The starting design is a nanobody against an antibiotic biosynthesis monooxygenase domain protein from Geobacter, modelled against a mostly helical patch of the target. All structures and effects on binding here come from computational prediction, and none is measured.

Target sequence: MFVVIVNFPPIKAGKETEFQQWFASSNQVFSGFEGFVRRRLLKSVEGETYAAIVEFETRAAFQAMHNSPVHDMYGEQVMPLFDGRPVPAFYEVIAG

Starting nanobody: EVQLVESGGGLVQAGGSLRLSCVASGITVEDNLLAWYRQPPGNERDWVATIFEGYTLYADSVKGRFTVSRDNAKNTLYLQMNSLEPEDTATYYCWDHANKIWGQGTLVTVSS

Modelled complex:
């Protein structure tokens, strides 16, 4: 199990609903990629920021989705909703 | 102006096949991310299939039964639906991701 935690920059004022709708829509389509397991949106309990936890069967399956033009098209739509870049961190599940 | 017009819906028996068409104007089906969604009676729209730049993606519920394709010369998106089940009964919509445009929909009814 390959896991990615993506930390989003703070969402621009008034854009939170559009951001959440973007996540739901992209989540449906990304679930069609081979090796997709699950993708969840997390909201900080201490602040106003969001993270995504993304699970794929393998690193290669994640890279195939991440490098796809489908992923790029959805990325172009979300970038205006915040200033800066999402920050990924990569993990493998070793217990659980 | 971008327009998407679906057609090909109708009544079909379970186990049957049907092909839906979505004729586009104002965009090219070759250059755009296009998708099929469906709305079962009394429910929200659910994603069915997506096509973009040689990639085709399917919801688990339709994998192996449905095929999305396009004819660039006719500027038309297709959904070939095989082995239809009553649970496939829905209004089917064509979607243009870039412009956030829906077609008007075509009704598919699958009877037992």
């Amino acid at each position: 199990m390959f896991v990615v935690i993506v930390n989003f920059p703070p969402i621009k004022a008034g854009k939170e609903t559009e951001f959440q709708q973007w996540f739901a829509s992209s989540n449906q389509v990304f679930s069609g990629f081979e090796g997709f397991v699950r993708r969840r949106l997390l909201k900080s309990v201490e602040g106003e920021t969001y993270a995504a936890i993304v699970e794929f069967e393998t690193r290669a399956a994640f890279q195939a989705m991440h490098n796809s033009p489908v992923h790029d098209m959805y990325g172009e739509q979300v970038m205006p909703l915040f200033d800066g870049r999402p920050v990924p961190a990569f993990y493998e599940v070793i217990a659980g | 102006e971008v327009q998407l017009v679906e057609s090909g819906g109708g009544l079909v028996q379970a186990g049957g096949s049907l092909r839906l068409s979505c004729v586009a104007s104002g965009i090219t089906v070759e250059d755009n991310l296009l998708a099929w969604y469906r709305q079962p009676p009394g429910n929200e729209r659910d994603w069915v299939a997506t096509i973009f730049e040689g990639y085709t993606l399917y919801a688990d519920s339709v994998k192996g039964r449905f095929t999305v394709s396009r004819d660039n010369a006719k500027n038309t998106l297709y959904l070939q639906m095989n082995s239809l089940e009553p649970e496939d009964t829905a209004t089917y919509y064509c979607w243009d991701h870039a412009n956030k445009i829906w077609g008007q929909g075509t009704l598919v009814t699958v009877s037992s």

Numbering runs sequentially along each chain, without an antibody scheme. The binder's CDR2 covers much of the site: Thr50 rests on target Val29, Phe52 on Pro69, Val70 and Met73, Glu53 on Pro69, Tyr55 on Phe33, Ser68 and Pro69, and Leu57 on Gly32, Phe33 and Val70. Leu33 of CDR1 touches target Val70 and Met73, while framework Trp47 lies against Gln28, Val29 and Gly32. His97 of CDR3 meets target Met73, Tyr74 and Gln77, and hydrogen-bonds to the last.

Trial 1 makes the mutation Y55R, and predicted affinity decreases sharply. The binder's tyrosine lies against target Phe33, Ser68 and Pro69, whereas the arginine variant has no reliable placement. A flexible, charged chain is probably a poor substitute for a flat ring beside phenylalanine and proline.

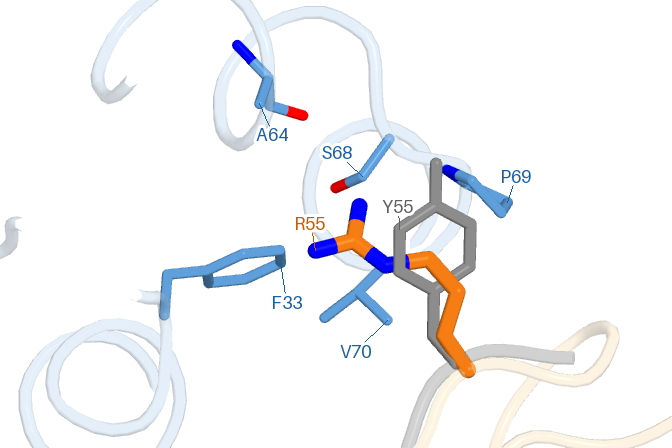
Y55R laid onto the earlier pose near target Phe33, Ser68 and Pro69, with the old side chain gray, the new one orange and target residues blue. The close-ups each come from a single predicted structure, whose polar contacts are dashed; the text goes by what most predictions agree on, which may be fewer bonds.

Trial 2, F52W, is far inferior by the score. Phe52 spans the nonpolar side chains of target Pro69, Val70 and Met73. Tryptophan keeps the aromatic character, but the pose becomes uncertain, suggesting little room for a larger side chain.

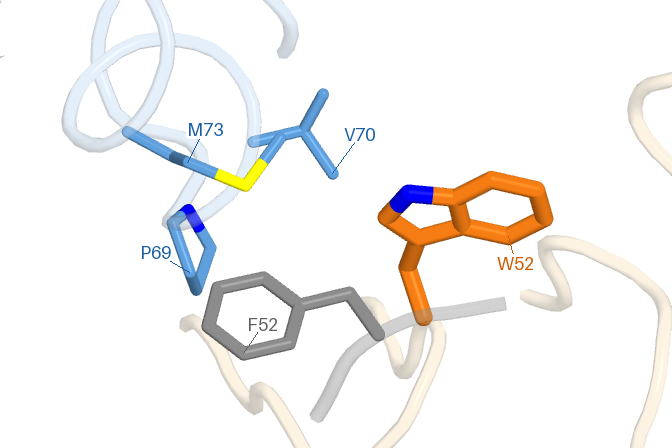
F52W with target Pro69, Val70 and Met73.

Trial 3 introduces L33V, with a large decrease in predicted affinity. The binder's leucine reaches target Val70 and Met73; with valine, no dependable complex emerges. Valine is shorter and branches next to the backbone, and either feature could spoil the fit.

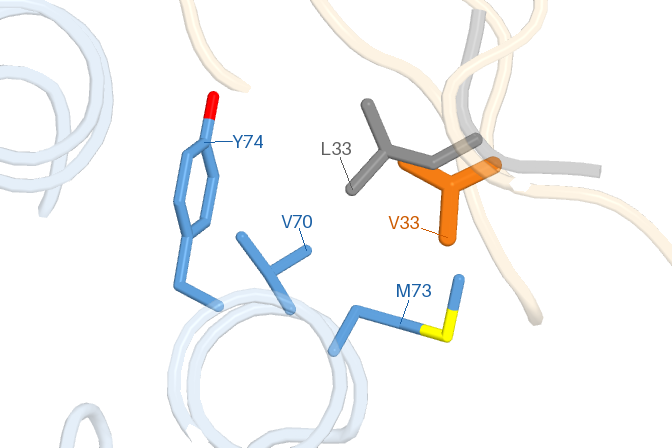
L33V with target Val70, Met73 and Tyr74.

In trial 4, L33I is much inferior by the score, and its placement is also unresolved. Isoleucine matches leucine in size but shares valine's early branch. Shape, more than volume, therefore seems to govern the fit against target Val70 and Met73.

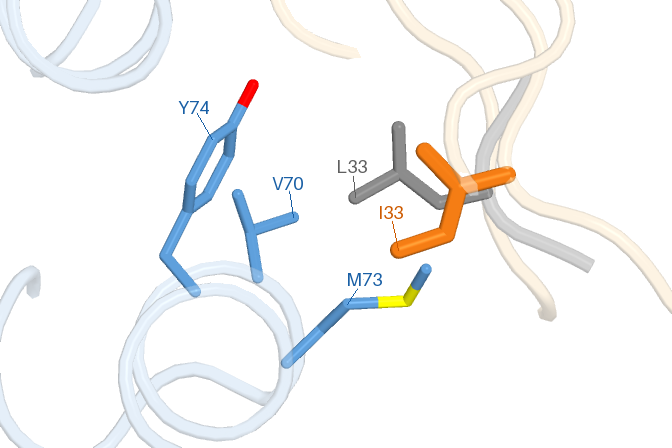
L33I beside target Val70, Met73 and Tyr74.

Trial 5 tests L57F, and predicted affinity decreases steeply. Leu57 nestles against target Gly32, Phe33 and Val70, while the variant cannot be positioned with confidence. A rigid ring may be the wrong shape for a spot so near the target's backbone.

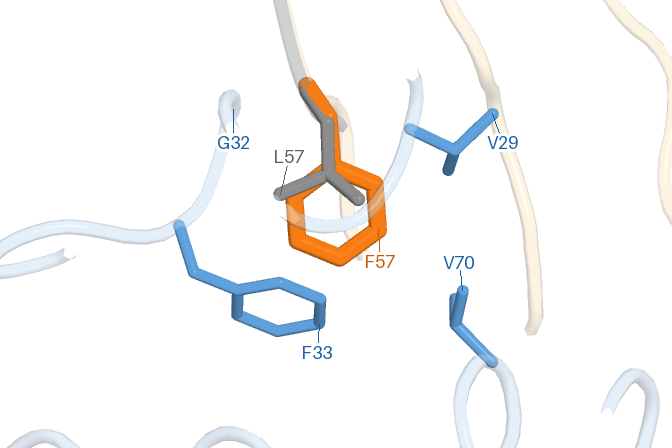
L57F overlaid on the earlier pose near target Val29, Gly32, Phe33 and Val70.

With A98S in trial 6, predicted affinity increases greatly, and this variant becomes the running best. In CDR3, the alanine only grazes target Gln77, and the serine only grazes Met73, so direct contacts do not explain the gain. A small polar residue may help the loop settle. In this design, binder His97 hydrogen-bonds to the backbone of target Met73, and Trp47 has a backbone hydrogen bond with target Gln28.

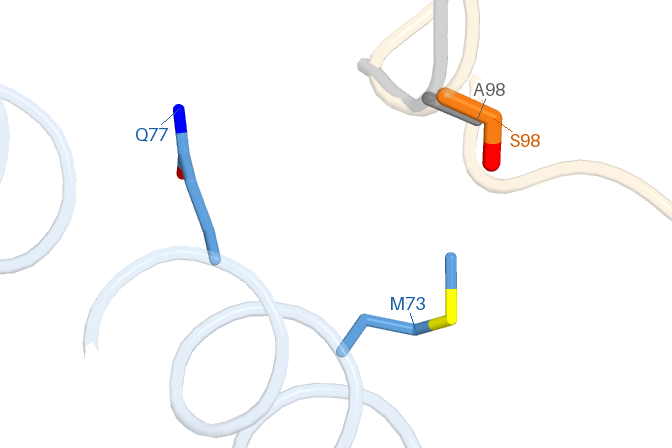
A98S with target Met73 and Gln77.

Trial 7 adds F52Y and is far inferior to the running best by the score. The phenylalanine's fit on target Pro69, Val70 and Met73 gives way to an uncertain pose. Only a hydroxyl is added, so, taken with the tryptophan result, this spot appears to resist extra bulk or polarity.

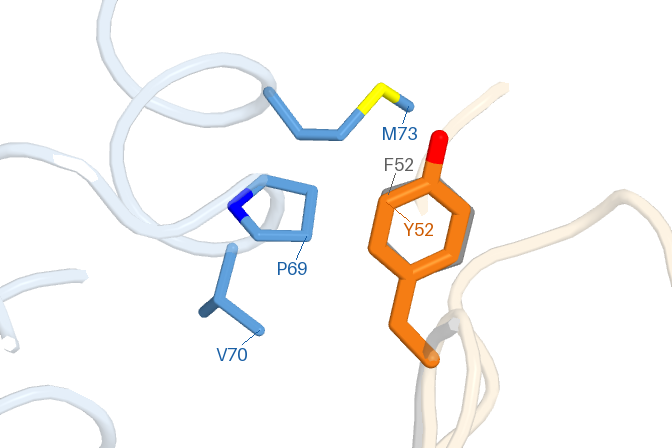
F52Y laid onto the earlier pose beside target Pro69, Val70 and Met73.

In trial 8, S98E decreases predicted affinity. Serine's light touch on target Met73 disappears, and glutamate finds no lasting partner. Binder Leu33 gains target Tyr74, but Trp47 loses its backbone hydrogen bond to Gln28. The longer, charged residue may shift the binder slightly, so Ser98 stays.

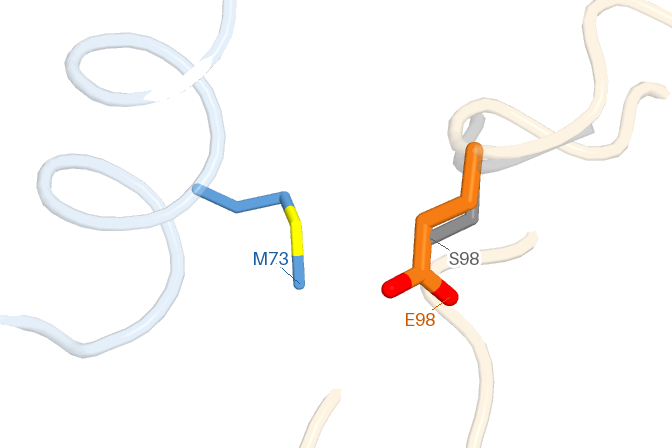
S98E near target Met73.

Trial 9 brings L57M and a large decrease in predicted affinity. Leucine's contacts with target Gly32, Phe33 and Val70 are replaced by no trustworthy arrangement. Methionine is similarly nonpolar but longer and unbranched, which again points to a need for leucine's shape.

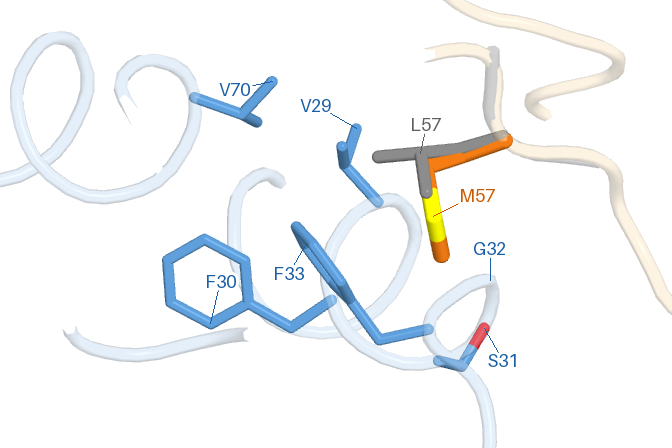
L57M overlaid on the earlier pose near target Val29, Gly32, Phe33 and Val70.

E53V, in trial 10, is inferior by the score. Both side chains lean on target Pro69, so the more hydrophobic one wins no new partner, and binder Trp47 loses its backbone hydrogen bond to target Gln28. The local contacts leave the cause unclear, though valine may suit the CDR2 turn less well.

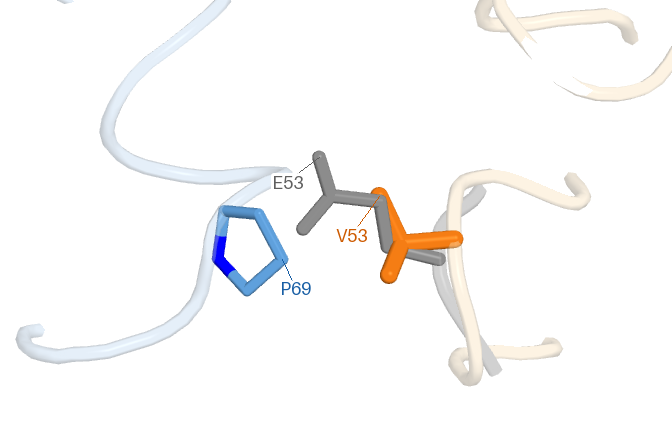
E53V beside target Pro69.

Trial 11, H97E, is superior by the score, and the running best now carries Glu97 with Ser98. Both histidine and glutamate lie against target Met73 and Tyr74. The histidine's hydrogen bond to the Met73 backbone is exchanged for bonds to Tyr74 and Gln77. A carboxylate can accept from both a tyrosine hydroxyl and a glutamine amide, which plausibly accounts for the gain.

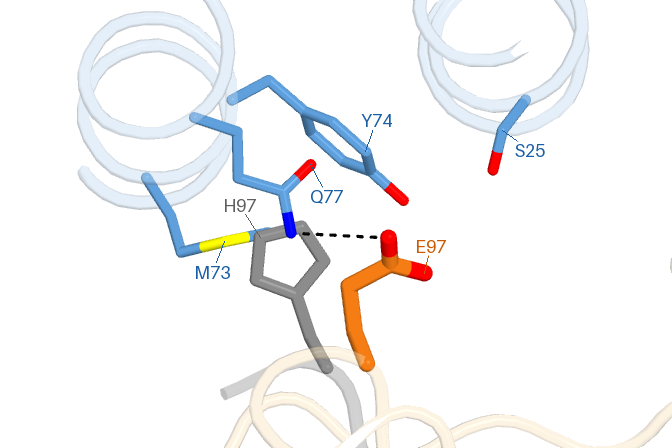
H97E with target Ser25, Met73, Tyr74 and Gln77.

Predicted affinity decreases with L57V in trial 12. Valine keeps target Gly32 and Phe33 but no longer reaches Val70. Binder Tyr55 also loses target Phe33 and Val70, and Trp47 its backbone bond to Gln28, although binder Lys63 gains a hydrogen bond to the Gly32 backbone. The shorter side chain apparently underfills a space that leucine fits better than any of these substitutes.

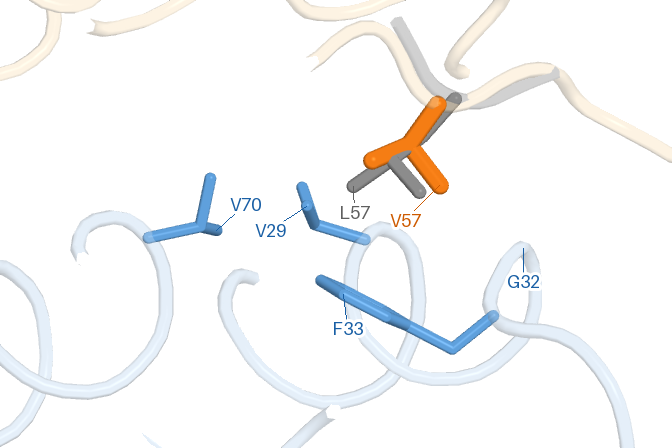
L57V with target Val29, Gly32, Phe33 and Val70.

Trial 13 makes T50Q, which is greatly inferior by the score. The binder's threonine sits against target Val29, and the glutamine variant yields no credible pose. A longer polar side chain probably crowds this nonpolar spot.

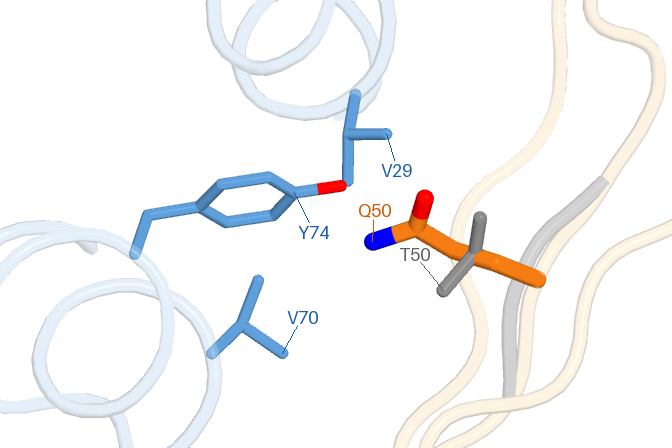
T50Q laid onto the earlier pose near target Val29, Val70 and Tyr74.

Trial 14 tries Y58E, and predicted affinity decreases. Old and new residues alike just brush target Gly32. Binder Lys63 gains a hydrogen bond to the Gly32 backbone, while Tyr55 loses target Val70. The effect seems indirect, perhaps through the tyrosine's support of CDR2.

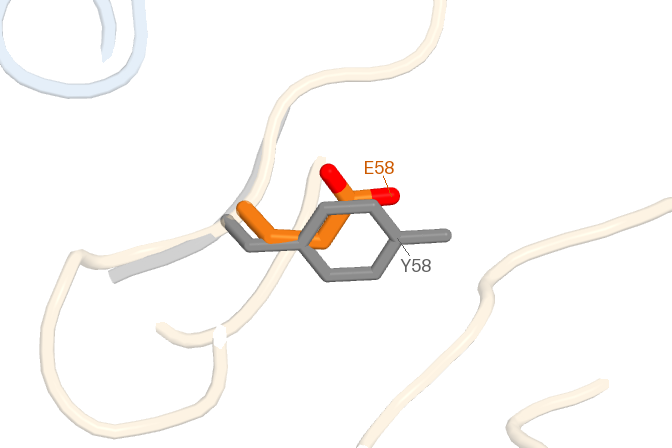
Y58E, with no target residue near enough to be drawn.

In trial 15, L33F is inferior by the score. Leucine touches only target Met73 in the running best, whereas phenylalanine reaches Val70, Met73 and Tyr74. The wider contact does not explain the loss. As with valine and isoleucine, the shape may fit less well than leucine's.

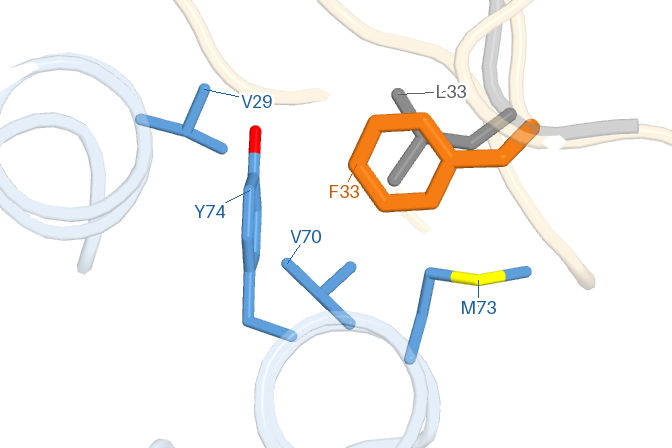
L33F with target Val29, Val70, Met73 and Tyr74.

Y58D, in trial 16, decreases predicted affinity. Like the tyrosine, aspartate scarcely meets target Gly32, and the bond from binder Lys63 to the Gly32 backbone reappears. Both acids fare worse without changing this position's direct contact, which suggests that losing the ring or adding negative charge acts indirectly.

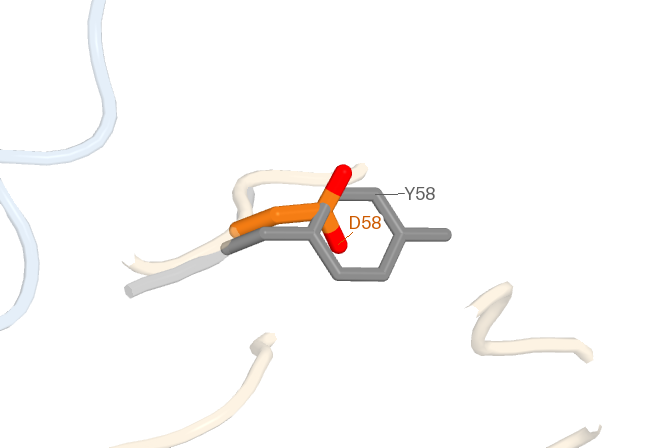
Y58D, with no target residue close enough to be shown.

The best design overall carries A98S and H97E. It is far superior to the start by the score, and its interface is predicted with confidence.

Final nanobody: EVQLVESGGGLVQAGGSLRLSCVASGITVEDNLLAWYRQPPGNERDWVATIFEGYTLYADSVKGRFTVSRDNAKNTLYLQMNSLEPEDTATYYCWDESNKIWGQGTLVTVSS

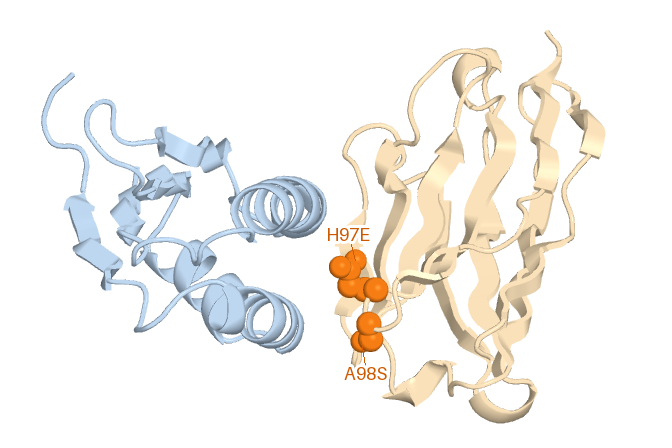
The final complex, with the target pale blue, the binder pale orange and the side chains that differ from the start as orange spheres.

For this target, the predictions favor a closely fitted nonpolar core with hydrogen bonds beside it. On the binder, they favor Phe52 over target Pro69, Val70 and Met73, leucine at position 33 against Met73, and leucine at 57 against Gly32, Phe33 and Val70. They also favor the ring of Tyr55 beside target Phe33 and Pro69, and compact Thr50 on Val29. Binder Trp47, which is never varied, covers target Gln28, Val29 and Gly32. In CDR3, the preference is for a carboxylate at 97 to pair with target Tyr74 and Gln77, and a small polar serine at 98. Glu53 and Tyr58 are best retained, for less clear reasons.

The predictions argue against enlarging binder positions 50 or 52, reshaping either leucine even conservatively, and placing arginine at 55, valine at 53 or an acid at 58 or 98. Added hydrophobicity or extra contacts alone do not reliably increase predicted affinity here.